# Side-chain replacements in a minibinder against ATP synthase subunit delta

The target was ATP synthase subunit delta from Flavobacteriales.

Target sequence: MRISRAAIRYSKASLEYAIEKKVTSIIKNDFEYILLVLSNSDELNKFLPNPVISSRLKLDILHRIFPNLSKTTKSVIKLLSNKRRLSILGQVAEDFIHRLKIYEGKTTATVTTAIPLNEELKALVQEKVKSISNKLDVELINKVDPSIIGGMILNIEGKELNASVTNQIESYRRSLISNKNIA

Starting binder sequence: SDEIRAEARRLDEYAARFYTPGEAEIDAALDQDDDEEEPYSDEELRIASRAWSKVARKYGLPSDLQ

Modelled complex:
């Protein structure tokens, strides 16, 4: 399905705002319900783009269909009403959910070490980063820089983690190497 | 409400970060915030009532429309 440029803009804006206000799950749930109703109502899908219907009436009807939306979801709908773009509500909701999945699934962490991490150590670092960052999934990138002297440098989304976090991970690494020497 | 209206304006500020050239002028020309509104026309109420009643029946919502 082709998505309008305006829908992408408002989806991105809504997502950045939701991340900052820490309401992403609430808005995601609201948008999933809106999409469910839109997918099952030919009348509503014909109603929203109808130019005879004022934006105010479209907004009133949407509030009656969806009486329990969160405040911020109502604010997104109000924004679309102000721009006479309620016809793209479904596209905004769909793109928001898509972008939220990418955001949650693509947290990138870079660990710089003198020697490549083996798979066991990569898994340990990845799990520790997931725990510290409270992220659903972490893409771990191991950069090898032989010039670093001991230890590791860890960055999440371009921000270096504090020394105490790095030391915890390094301590786990040393513990695993010690145990593995028992053969 | 005033909170919804204010939050919608903040969201619009976030949207401004993603304008391409020309879109800001189009958005500004379309933008409105209607506090005082004329009565709905009979035609638009009839269309809205049909859409509302079908949705209300399917999802068990109150069936009346003002």
């Amino acid at each position: 399905m082709r998505i309008s440029r305006a829908a992408i803009r408002y989806s991105k804006a809504s997502l950045e705002y939701a991340i900052e206000k820490k309401v992403t799950s609430i808005i995601k749930n609201d948008f999933e319900y809106i999409l469910l109703v839109l997918s099952n109502s030919d009348e509503l899908n014909k109603f929203l783009p109808n130019p005879v219907i004022s934006s105010r009436l479209k907004l009133d009807i949407l509030h009656r269909i969806f009486p329990n939306l969160s405040k911020t979801t109502k604010s997104v709908i109000k924004l679309l009403s102000n721009k006479r773009r309620l016809s793209i509500l479904g596209q905004v909701a769909e793109d928001f959910i898509h972008r939220l999945k990418i955001y949650e699934g693509k947290t990138t962490a870079t660990v710089t070490t003198a020697i490549p991490l083996n798979e066991e150590l990569k898994a340990l670092v990845q799990e520790k980063v997931k725990s510290i960052s409270n992220k659903l999934d972490v893409e771990l990138i191991n950069k090898v820089d032989p010039s670093i002297i001991g230890g590791m440098i860890l960055n999440i989304e371009g921000k270096e983690l504090n020394a105490s976090v790095t030391n915890q991970i390094e301590s786990y690494r040393r513990s695993l190497i010690s145990n593995k020497n028992i053969a | 409400s005033d909170e919804i209206r204010a939050e919608a304006r903040r969201l619009d500020e976030y949207a401004a970060r993603f304008y391409t050239p020309g879109e800001a002028e189009i958005d500004a020309a379309l933008d409105q915030d209607d506090d005082e509104e004329e009565p709905y026309s009979d035609e638009e109420l009839r269309i809205a009532s049909r859409a509302w009643s079908k949705v209300a029946r399917k999802y068990g919502l109150p069936s009346d429309l003002q």

All structures and binding outcomes described here were computed, and none was measured experimentally.

## Step 1. Positions 11 and 59

Tryptophan in place of the binder's Leu11, with glutamate in place of Tyr59, was predicted to bind far worse, and the starting design remained the baseline. Leu11 had rested against target Tyr17, Ser75 and Val76, and Tyr59 against target Val37. The variant could not be placed reliably, so its contacts were unknown. Crowding by the indole or a charge beside a nonpolar surface could each have contributed.

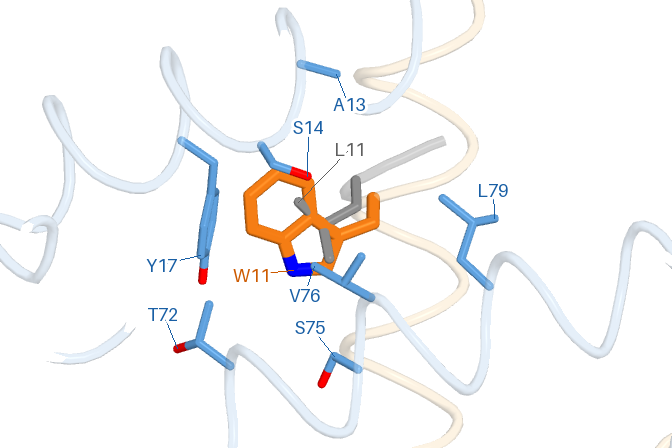
Tryptophan (orange) in place of Leu11 (gray), with target residues including Tyr17, Ser75 and Val76 in blue. Here and below, any dashes link polar atoms that lie close in one sampled model; a bond that most other predictions lack is treated as absent in the text.

## Step 2. Positions 18 and 54

Tryptophan in place of Phe18 and asparagine in place of Lys54 left predicted binding about the same, and neither was kept. The larger ring still lay against target Arg9, Lys12 and Glu16, though no longer Ala13. Asn54 gave up lysine's salt bridge to target Glu43 but hydrogen-bonded to Ser41, possibly an even exchange.

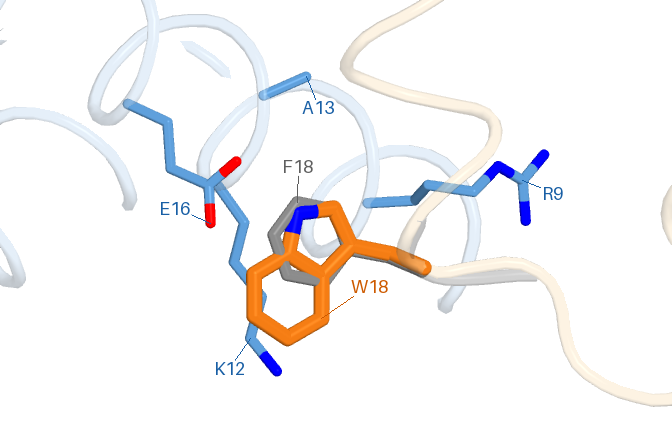
Tryptophan in place of Phe18, beside target Arg9, Lys12, Ala13 and Glu16.

## Step 3. Positions 8 and 37

Tyrosine in place of Ala8, together with valine in place of Glu37, was disfavored by the calculation and discarded. Tyr8 retained alanine's contacts with target Lys78 and Leu79, reached Ser75 and hydrogen-bonded to Asn82. Val37, however, could not replace the salt bridge to target Arg56, and binder Asp27 and Asp33 lost their bridges to target Lys83 and Lys78. These losses may have outweighed the added packing.

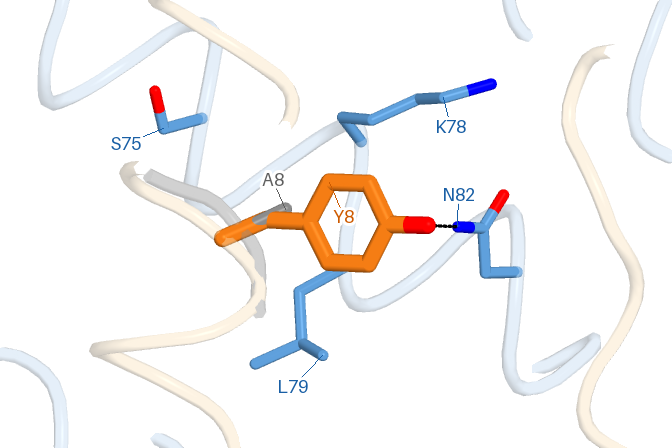
Tyrosine in place of Ala8, with target Ser75, Lys78, Leu79 and Asn82.

## Step 4. Position 30

Asparagine in place of Leu30 made no appreciable difference to predicted binding, so the baseline stood. Both side chains only grazed the target from Asn82 to Arg85, which probably explained the tolerance. The salt bridge from binder Glu37 to target Arg56 also disappeared, suggesting that it mattered little by itself.

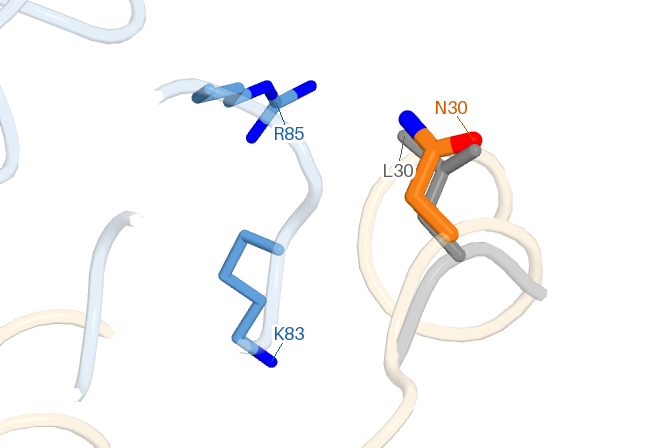
Asparagine in place of Leu30, near target Lys83 and Arg85.

## Step 5. Positions 30 and 51

Asparagine in place of Leu30, now with valine in place of Ala51, gave a predicted gain, and both entered the baseline. In the binder's third helix, Ala51 had touched target Glu43 and Phe47; valine kept these contacts and reached Leu44. Since Asn30 alone had been neutral, the gain pointed to valine, whose branched side chain presumably filled this largely hydrophobic site more completely.

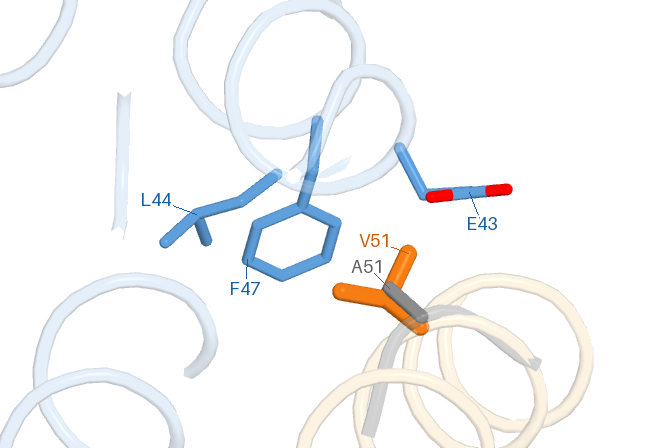
Valine in place of Ala51, with target Glu43, Leu44 and Phe47.

## Step 6. Position 34

With phenylalanine in place of Asp34, predicted binding was essentially unchanged, and the replacement was not adopted. This loop residue traded a salt bridge to target Lys78 for packing against Ser55, Arg56 and Ser81. The binder's neighboring Asp33 took over the bridge, which may have cushioned the change.

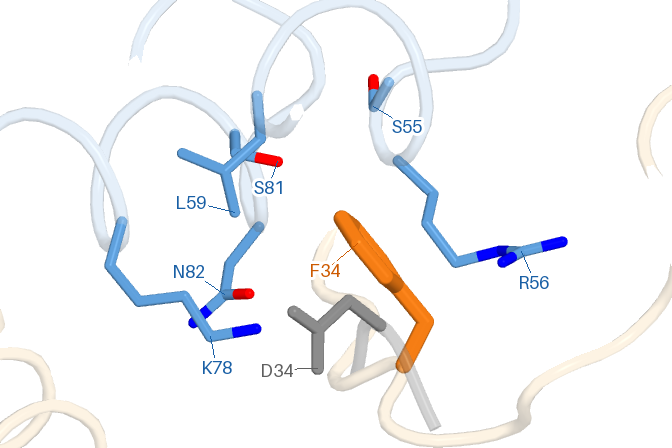
Phenylalanine in place of Asp34, with target residues including Ser55, Arg56, Lys78 and Ser81.

## Step 7. Positions 7 and 40

Serine in place of Glu7 and aspartate in place of Tyr40 brought a large predicted loss, and the baseline was retained. Glu7, in the first helix, had both packed against and hydrogen-bonded to target Tyr17, Thr72 and Ser75; serine kept only the bond to Tyr17. In the loop, Asp40 lost tyrosine's hydrogen bond to target Asp60 but formed a salt bridge with Arg56 and a hydrogen bond with Ser54, while binder Glu44 lost contacts with target Ser54 and Leu57. The new polar pairings apparently could not compensate for two shortened side chains.

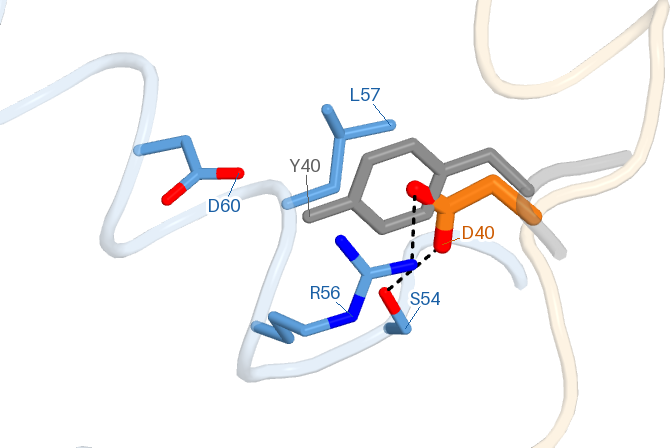
Aspartate in place of Tyr40, with target Ser54, Arg56, Leu57 and Asp60.

## Step 8. Positions 17 and 44

Glutamate in place of Arg17 and arginine in place of Glu44 made predicted binding much weaker, and both were dropped. The first reversal turned a salt bridge with target Glu16 into a close approach of like charges. Glu44 had lain along target Ile53 and Leu57 and hydrogen-bonded to the backbone and side chain of Ser54, whereas arginine bonded only to the backbone of Val52. Either reversal could have been costly.

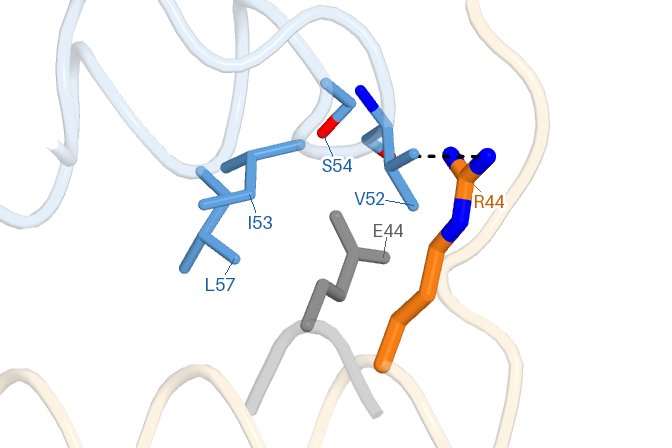
Arginine in place of Glu44, with target Val52, Ile53, Ser54 and Leu57.

## Step 9. Positions 4 and 7

Glutamine in place of Ile4, combined with alanine in place of Glu7, was expected to hurt binding and was not kept. Ile4 had lain against target Lys71, Lys74 and Lys78, whose long aliphatic stems can accommodate a hydrophobic partner. Glutamine merely brushed target Ser75, and Ala7 could form none of glutamate's side-chain hydrogen bonds. Binder Ala8 also lost its packing, consistent with a loosening of this end of the helix.

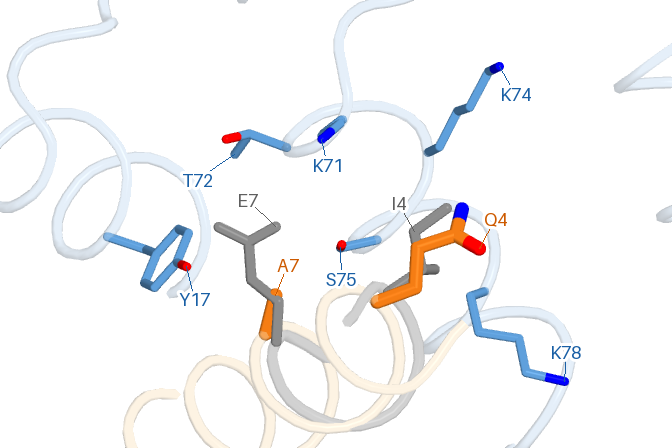
Alanine in place of Glu7 and glutamine in place of Ile4, with target Tyr17, Lys71, Thr72, Lys74, Ser75 and Lys78.

## Step 10. Positions 8 and 30

A design with glutamate in place of both Ala8 and Asn30 was predicted to bind worse, leaving the baseline unchanged. Glu8 stayed against target Lys78 and Leu79 and added a hydrogen bond to Asn82, while Glu30 gained a salt bridge to target Arg85. These additions did not explain the result, although binder Asp27 did lose contacts with target Tyr10 and Lys83.

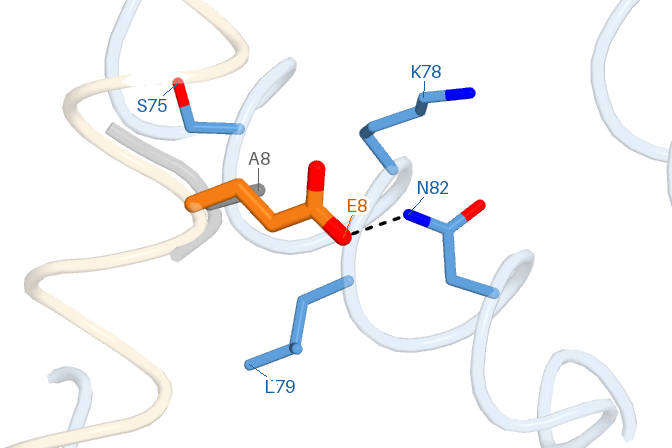
Glutamate in place of Ala8, with target Ser75, Lys78, Leu79 and Asn82.

## Step 11. Position 5

Lysine in place of the binder's Arg5 was neither favored nor disfavored by the calculation, and arginine stayed. It had sat close to the similarly charged target Lys78, which the new lysine scarcely reached. Any repulsion relieved was probably minor, and the positive charge remained.

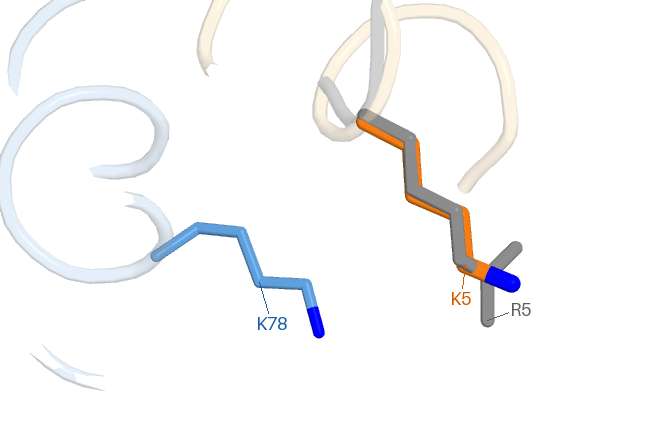
Lysine in place of binder Arg5, near target Lys78.

## Step 12. Positions 7 and 43

Isoleucine in place of Glu7 and histidine in place of the binder's Glu43 left predicted binding roughly level, and neither was carried forward. Ile7 lost glutamate's hydrogen bonds but still leaned against target Tyr17 and Ser75, suggesting that packing here could matter as much as polarity. His43 largely withdrew from target Val52, which the glutamate had contacted.

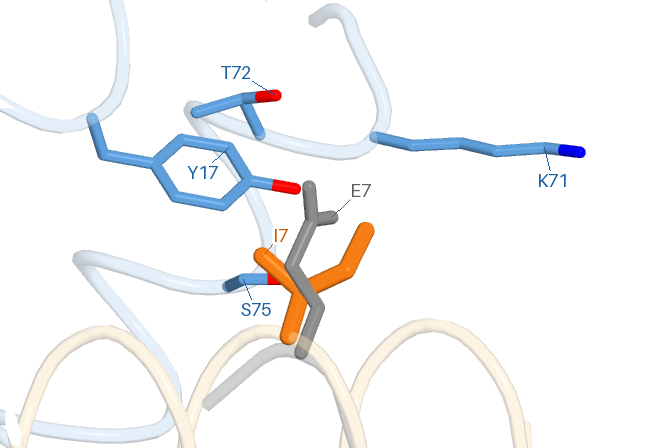
Isoleucine in place of Glu7, with target Tyr17, Lys71, Thr72 and Ser75.

## Step 13. Positions 7 and 48

Tryptophan in place of Glu7, paired with glycine in place of Ala48, was strongly disfavored by the calculation and set aside. Trp7 met target Lys71 and Thr72 but lost Tyr17 and Ser75. Ala48 had nestled against target Phe47, Leu57 and Ile61, and glycine left little of that contact. Glycine also tends to destabilize helices, although the effects of the two replacements could not be separated.

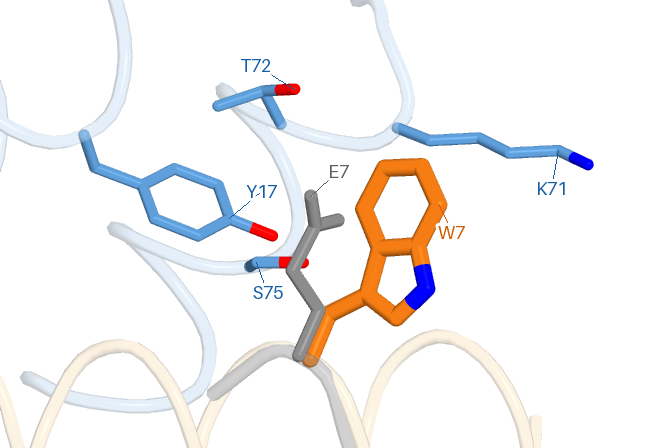
Tryptophan in place of Glu7, with target Tyr17, Lys71, Thr72 and Ser75.

## Step 14. Position 52

Tyrosine in place of Trp52 was predicted to bind better and joined the baseline. Both rings lay against target Arg64 and Ile65, so their own contacts offered no explanation. Binder Leu45 newly reached target Leu57, and the smaller ring may have let the third helix settle more comfortably.

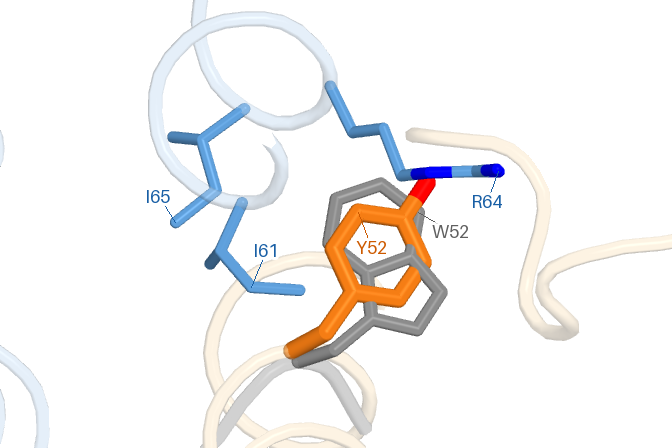
Tyrosine in place of Trp52, with target Ile61, Arg64 and Ile65.

## Step 15. Positions 19 and 36

With serine in place of both Tyr19 and Glu36, predicted binding was stronger, and this design became the baseline. Ser19 hydrogen-bonded to target Arg9, against which tyrosine had only rested. Ser36 bonded through its backbone to target Arg56, which glutamate had hardly touched. Small polar residues may have suited these loops, but neither replacement was tested alone.

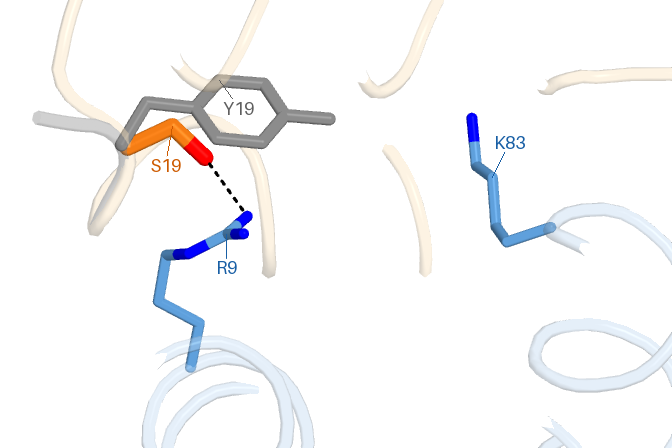
Serine in place of Tyr19, with target Arg9 and Lys83.

## Step 16. Positions 40 and 48

Leucine in place of Tyr40 and methionine in place of Ala48 produced a large predicted loss and were rejected. Leu40 kept target Leu57 but lost tyrosine's packing and hydrogen bond with Arg56. Met48 extended to target Asp60 and Arg64 while leaving Phe47, and binder Glu44 lost contacts with target Ile53 and the Ser54 backbone. The longer side chain may have displaced the helix, though removing the tyrosine could equally have been responsible.

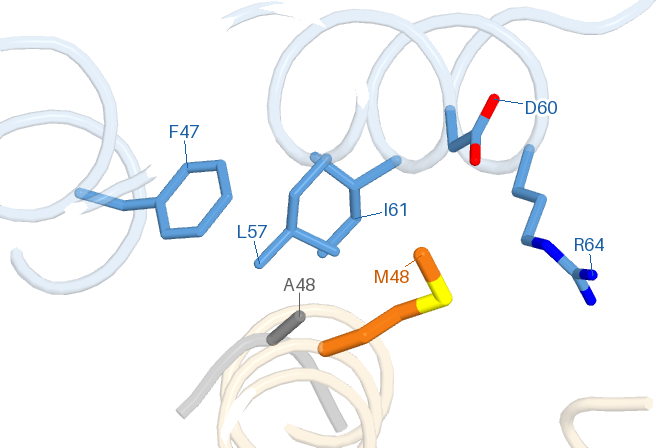
Methionine in place of Ala48, with target Phe47, Leu57, Asp60, Ile61 and Arg64.

## The resulting design and the target's preferences

The best design was that of step 15, which carried Ser19, Asn30, Ser36, Val51 and Tyr52 and was predicted to bind far better than the start.

Final binder sequence: SDEIRAEARRLDEYAARFSTPGEAEIDAANDQDDDSEEPYSDEELRIASRVYSKVARKYGLPSDLQ

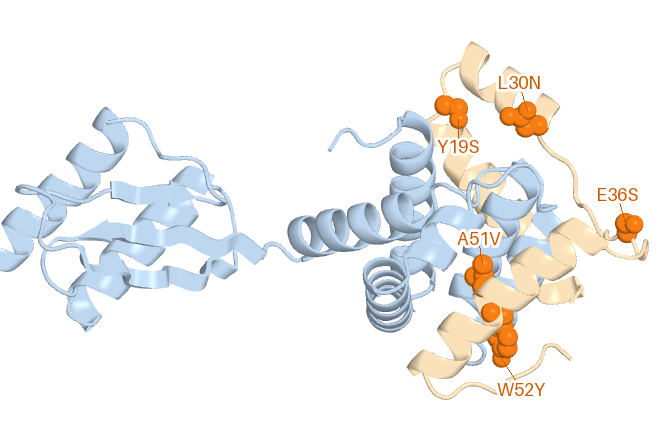
The final complex, with the target in pale blue, the binder in pale orange and side chains differing from the start as orange spheres.

The predictions favored closely sized side chains where the binder's third helix met the hydrophobic surface of target Leu44, Phe47, Leu57, Ile61 and Ile65: alanine at 48, valine at 51 and tyrosine at 52. Beside them, binder Glu44 and Tyr40 combined packing with hydrogen bonds to target Ser54 and Arg56.

On the first helix, the favored designs kept aliphatic residues at 4 and 11, glutamate at 7 (where isoleucine appeared tolerable) and a positive charge at 17 facing target Glu16. Binder Glu23, Asp27 and Asp31 complemented the basic patch of target Arg9, Lys83 and Arg85, and the loop serines at 19 and 36 were favored as a pair.

The changes to avoid, all inferred from paired replacements, included glycine or methionine at 48, tryptophan at 7 or 11, very short side chains at 7, removal of Tyr40 and charge reversals at 17 and 44. Designs with larger residues at 8 were also disfavored despite new hydrogen bonds, so added contacts alone did not ensure stronger predicted binding.